# Side-chain swaps in a nanobody against a CENP-V/GFA domain-containing protein

A surface of β-strands and loops poses a mixed chemical problem. Charged groups, backbone atoms and nonpolar side chains lie close together, and a binder must repay the cost of stripping water from whichever polar groups it buries. Here that surface belongs to a CENP-V/GFA domain-containing protein from Pseudomonadota, and the binder is a nanobody of 114 residues.

Target sequence: MPAPLSGSCLCGAIRYTIGAPVTELRACHCKHCQKSSGAGGSVNAMMPSSAFTITQGTPKRFDVKADSGRSLCRYFCVDCGSPIYSHRATTPETVSVRIGTVDNAGDMKITGNIWTRSARPWATIGPETKQFPGQPDAPPAR

Starting nanobody: QVQLVETGGGLVQPGGSLRLSCTASGFDFSDSFMTWYRQAPGKQRELVAVIDGRDGTQNYTDSVRGRFTISRDNTKNMVYLQMNSLKPEDTAVYYCNVFLHRSWGQGTQVTVSS

All structures and binding changes come from a computational model, and none is measured. Residues are numbered sequentially along each chain, without an antibody numbering scheme. Every swap is in the binder, and each mutant is built on and compared with the best design so far. That is initially the starting nanobody, which the model cannot place reliably on the target.

## 1. D52E

The D52E variant shows a loss of predicted affinity. This CDR2 swap keeps the negative charge and extends the side chain by one methylene. Neither version has a dependable binding geometry, so contacts cannot explain the loss, and the starting design stays.

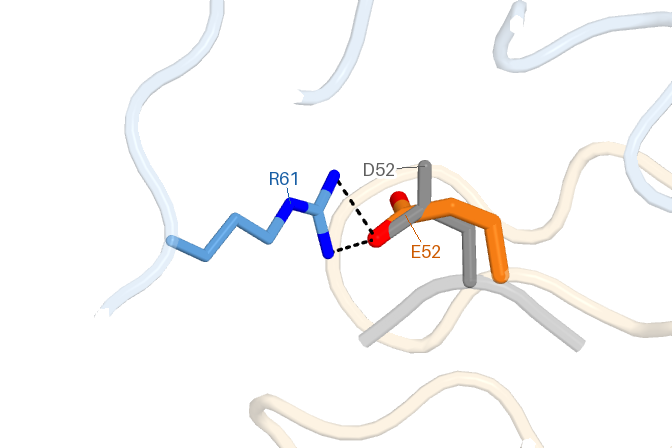
The D52E swap near target R61, with the old side chain in gray, the new one in orange and target residues in blue. Here and below, any dashes link polar atoms that lie close in one sampled model; some don't hold up in repeat predictions, and the text doesn't count them.

## 2. D31E+D52T

The computed verdict on D31E+D52T is that binding worsens. One swap lengthens an acid in CDR1, and the other replaces an acid in CDR2 with a neutral, branched alcohol. The placement remains uncertain and the two effects cannot be separated, so both swaps are dropped.

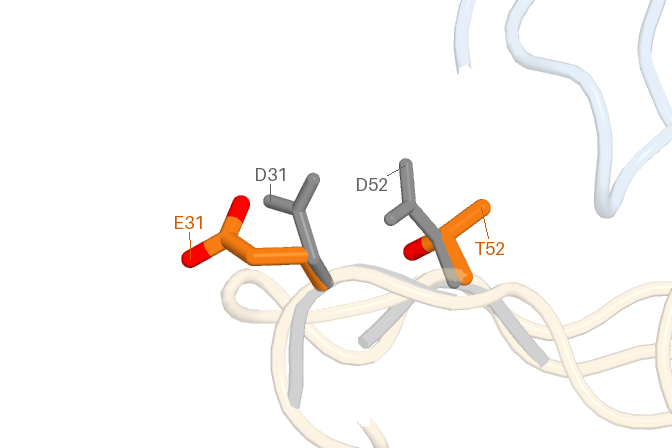
D31E+D52T, with the old binder overlaid on the new pose and no target residue near enough to draw.

## 3. S32H

Scoring of S32H places its predicted binding far above that of the starting design. A well-defined complex now appears, in which this CDR1 histidine hydrogen-bonds to the backbone of target P59 and rests against target Y75. An imidazole offers both a polar nitrogen and a flat face, and reaches farther than a serine hydroxyl. That combination plausibly anchors the loop, and S32H is carried forward.

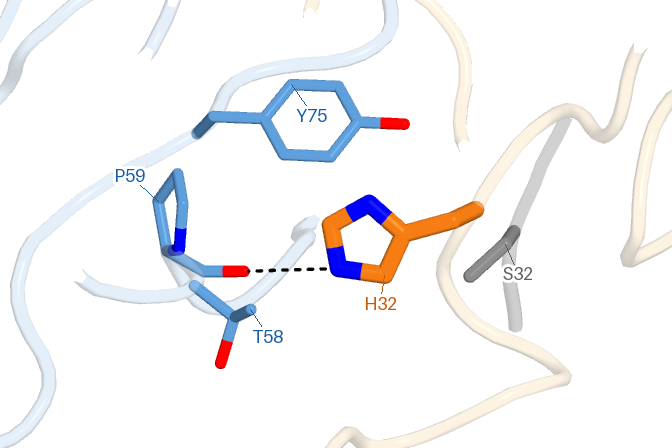
The S32H swap with target T58, P59 and Y75.

## 4. D31Y+F33W

With D31Y+F33W, the modelled complex seems much more loosely bound. Before the swaps, binder D31 forms a salt bridge with target K60 and hydrogen bonds involving target R61 and Y75. Binder F33 lies against target C73, H87, A89 and P92. Removing the charge on one side of H32 and enlarging the ring on the other leaves no reliable pose. Either change could be responsible, and neither is kept.

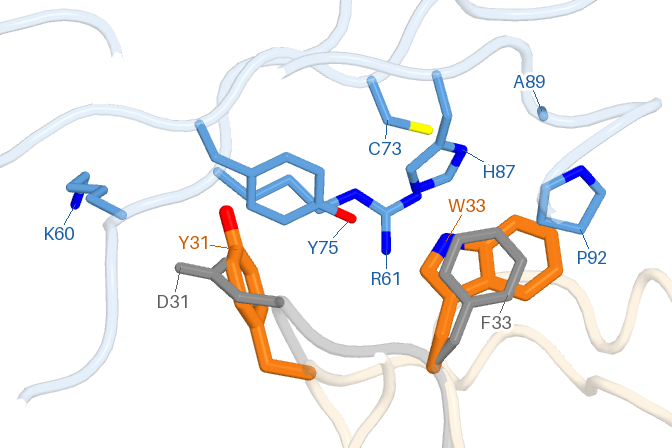
D31Y+F33W with target K60, R61, C73, Y75, H87, A89 and P92.

## 5. R102Y

The computed result for R102Y is much weaker binding. In CDR3, the arginine lies along target T53 and T55. The tyrosine instead touches target I54 and T55 and makes a main-chain hydrogen bond with I54.

Elsewhere, binder H32 picks up target T58, but binder D31 and H32 both lose their contacts with target Y75, and binder L100 leaves target V95. A broad, rigid ring on this strand may shift the whole binder, costing more than it gains locally. Arginine stays.

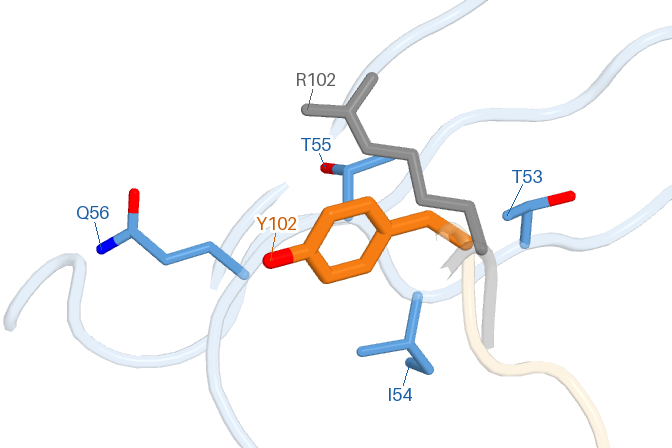
The R102Y swap beside target T53, I54, T55 and Q56.

## 6. F99L

Our model suggests that F99L greatly hinders recognition of the target. The CDR3 phenylalanine sits against target S49 and P92, whereas the leucine mutant has no trustworthy placement. Both side chains are hydrophobic, so shape probably matters: an aromatic face packs well on a proline ring, and a shorter, branched chain may not fill the same space. The swap is discarded.

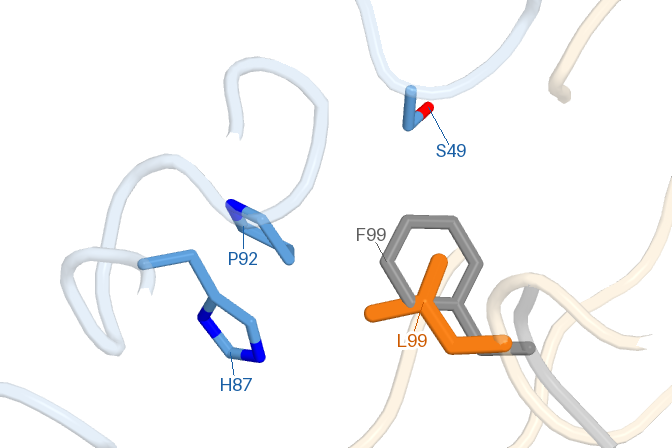
The F99L swap with target S49, H87 and P92.

## 7. H101W

The H101W variant loses predicted affinity. The CDR3 histidine touches target I54 and T58. Tryptophan keeps both and adds target P59, while binder F99 gains target H87.

CDR1, however, gives ground. Binder F27 leaves target T58, and binder D31 loses its packing against target R61 and its backbone hydrogen bond to target Y75. The larger indole may crowd a stretch of target that both loops use. Histidine is retained.

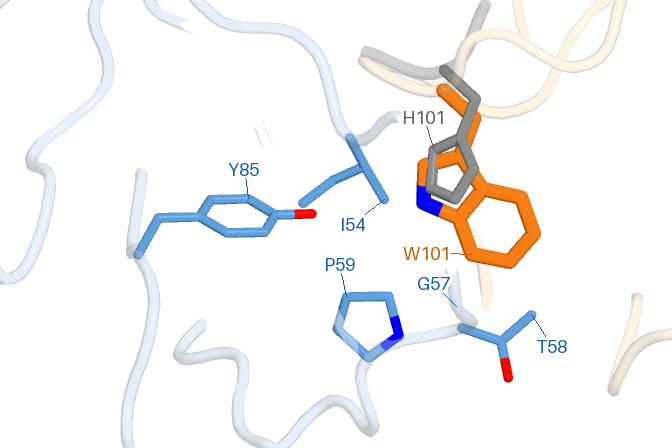
The H101W swap with target I54, G57, T58, P59 and Y85.

## 8. F33S

For F33S, the model's verdict is poorer binding. The phenyl ring covers target C73, H87, A89 and P92, while serine makes no lasting contact with the target. Binder H32 gains some packing against target P59, apparently too little to make up for the uncovered patch. The pose survives, which suggests that F33 strengthens the interface without being essential to its geometry. Phenylalanine stays.

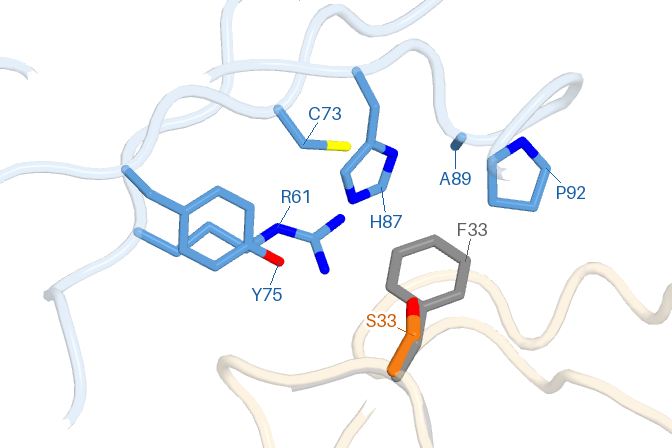
The F33S swap with target R61, C73, Y75, H87, A89 and P92.

## 9. F99S+L100W

F99S+L100W scores far below the best design so far in predicted binding. Binder L100 normally nestles among target S49, F52, Y85 and V95, and its main chain hydrogen-bonds to that of target I54. The mutant enlarges this residue while removing the neighboring ring from target S49 and P92, and the model no longer settles on a pose.

Tryptophan may be too large here, but F99L shows that losing the ring at 99 can be enough by itself. Both swaps are dropped.

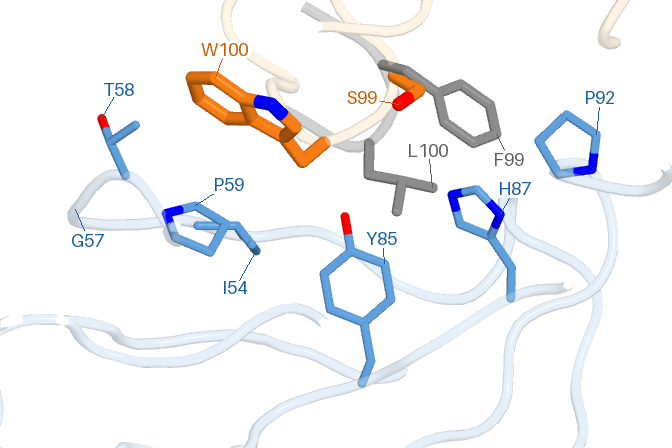
F99S+L100W with target I54, G57, T58, P59, Y85, H87 and P92.

## 10. F27W+F99Y

With F27W+F99Y, the predicted complex appears far less tightly bound. Binder F27 in CDR1 normally touches target T58, and binder F99 meets target S49 and P92. Both positions remain aromatic, yet the binding geometry becomes uncertain. The bulkier indole or the added hydroxyl might be hard to accommodate, but this pair cannot show which. Both phenylalanines remain.

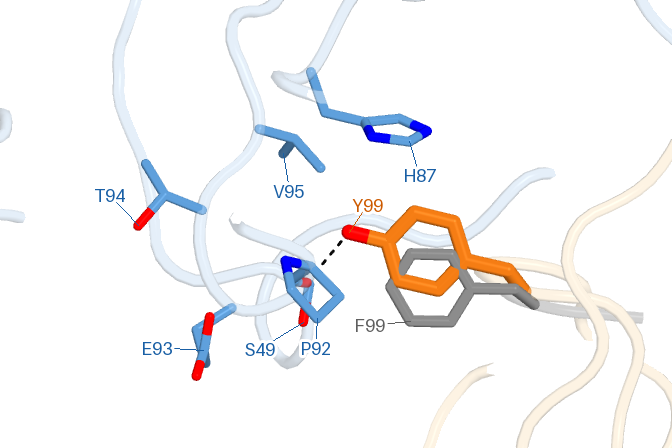
The F99Y swap of this mutant, with target S49, H87, P92, E93, T94 and V95.

## 11. R102K

Computed binding for R102K is essentially unaltered. Like arginine, lysine lies along target T53 and T55, and it adds a main-chain hydrogen bond with target I54. The guanidinium group therefore seems dispensable. Tyrosine makes that same bond and fares much worse, so the bond alone is a poor guide to the outcome. With no clear gain, the best design so far keeps R102.

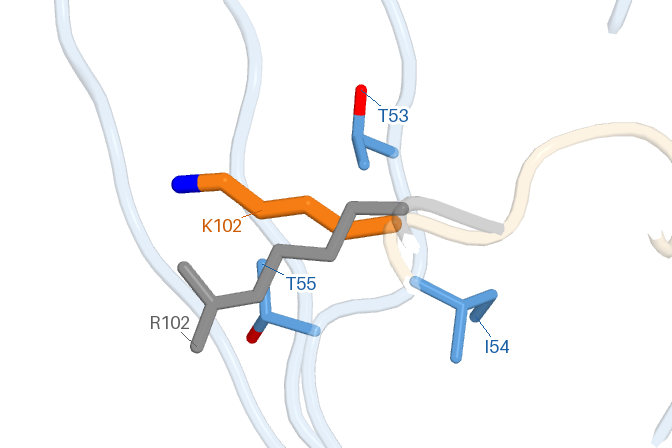
The R102K swap beside target T53, I54 and T55.

## 12. T57Y

The model suggests that T57Y enhances recognition of the target. The CDR2 threonine has no persistent contact, whereas tyrosine reaches target T90 and P92. Binder R54 gives up a hydrogen bond to the backbone of target R61, but the new packing apparently outweighs this. The ring probably helps by covering more of a loop already touched by binder F33 and F99, without displacing either. T57Y joins S32H in the best design so far.

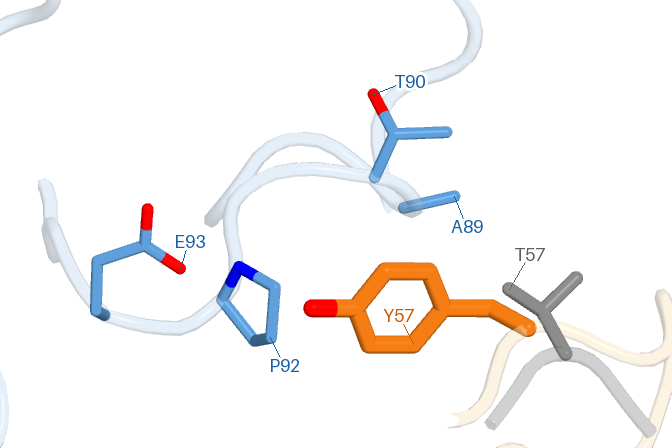
The T57Y swap with target A89, T90, P92 and E93.

## 13. D31Y

The D31Y variant suffers a large loss of predicted affinity. Tyrosine still touches target K60 and keeps a backbone hydrogen bond to target R61, but the salt bridge with K60 and the other contacts with R61 and target Y75 disappear. Binder D28 also loses its salt bridge with K60, and binder H32 leaves Y75.

A compact acid seems to suit this basic stretch and to hold its CDR1 neighbors in place. D31Y could thus account for the loss in mutant 4, leaving the effect of F33W unknown. Aspartate stays.

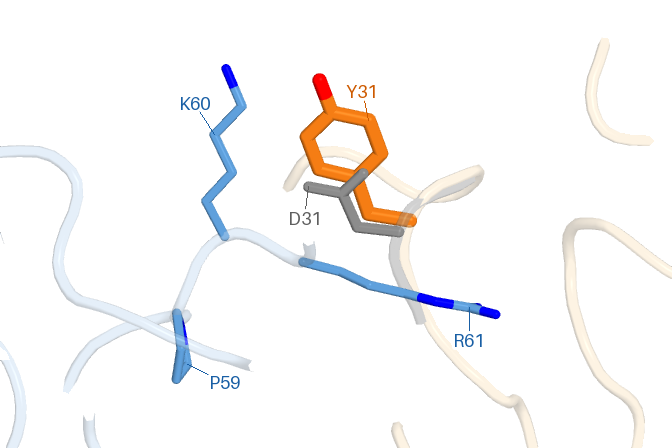
The D31Y swap with target P59, K60 and R61.

## 14. D55Q+R102N

The predicted verdict on D55Q+R102N is improved binding. In CDR2, D55 only grazes target A89, whereas glutamine hydrogen-bonds to target D63 and S71. A longer, neutral amide can donate a hydrogen bond to a carboxylate that aspartate would repel. In CDR3, R102 touches only target T53 in the best design so far, and asparagine touches both T53 and T55.

The gain comes even though binder R54 loses a salt bridge with target D63 and sits near the similarly charged target K60. Neither swap is tested alone, so the credit belongs to the pair, and both are carried forward.

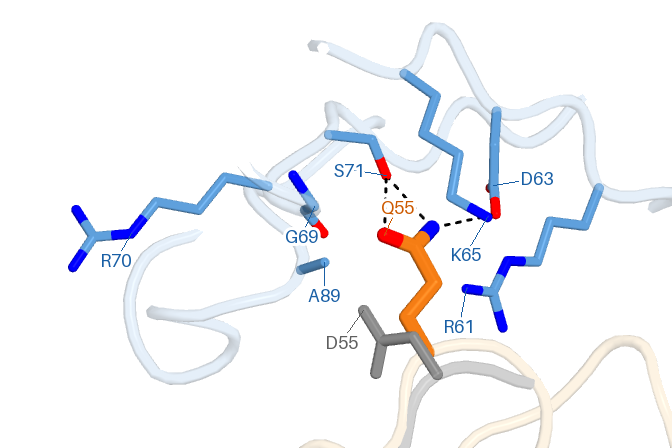
The D55Q swap of this mutant, with target R61, D63, K65, S71 and A89.

## 15. D52G+L100Y

Scoring puts the predicted binding of D52G+L100Y far below that of the best design so far. Binder D52 forms a salt bridge with target R61, which glycine cannot make. Tyrosine puts a larger, hydroxyl-bearing ring where binder L100 fits among target S49, F52, Y85 and V95. No dependable pose remains. Lost charge pairing, a looser CDR2 and crowding at 100 are all possible causes, and neither swap is kept.

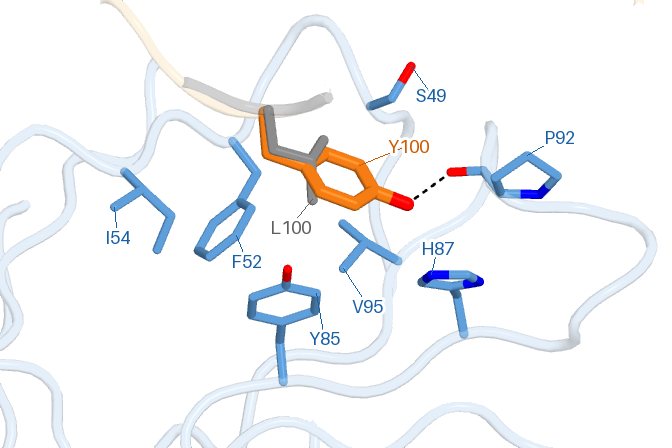
The L100Y swap of this mutant, with target S49, F52, I54, Y85, H87, P92 and V95.

## The best design and what the target favors

The best design overall is mutant 14, which carries S32H+D55Q+T57Y+R102N. It has a confidently modelled interface and far better predicted binding than the starting nanobody.

Final nanobody: QVQLVETGGGLVQPGGSLRLSCTASGFDFSDHFMTWYRQAPGKQRELVAVIDGRQGYQNYTDSVRGRFTISRDNTKNMVYLQMNSLKPEDTAVYYCNVFLHNSWGQGTQVTVSS

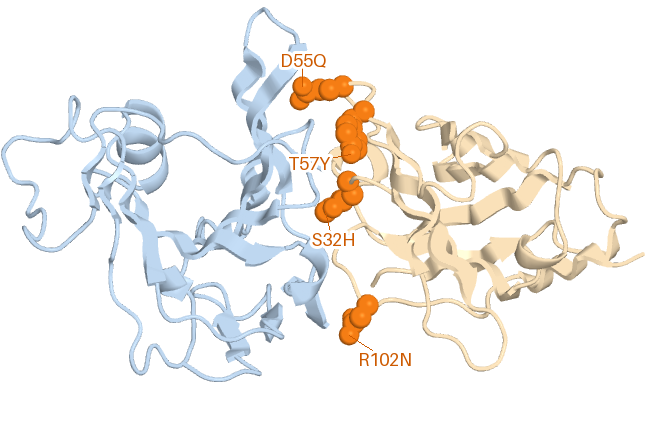
The whole final complex, with the target in pale blue, the binder in pale orange and the side chains that differ from the start as orange spheres.

At target K60 and R61, the predictions favor acidic partners, supplied by binder D28, D31 and D52, with the clearest evidence for D31. Beside them, they favor histidine at binder position 32, which bonds to the backbone of target P59 and packs against target Y75.

Around target P92, they favor aromatic rings: phenylalanine at binder positions 33 and 99, and tyrosine at 57. Binder L100 occupies the largely hydrophobic patch at target F52, Y85 and V95, although its larger replacements fare badly only in double mutants, with no separate test. Neutral amides are favored as a pair, with binder Q55 facing target D63 and S71 and binder N102 lying along target T53 and T55.

The predictions argue against replacing the acid at binder position 31 with tyrosine, giving up the rings at 33 or 99, and placing bulky aromatics at 101 or 102. Added bulk is favored where it reaches a new contact, as at 57, and disfavored where it appears to dislodge contacts that the other loops already make.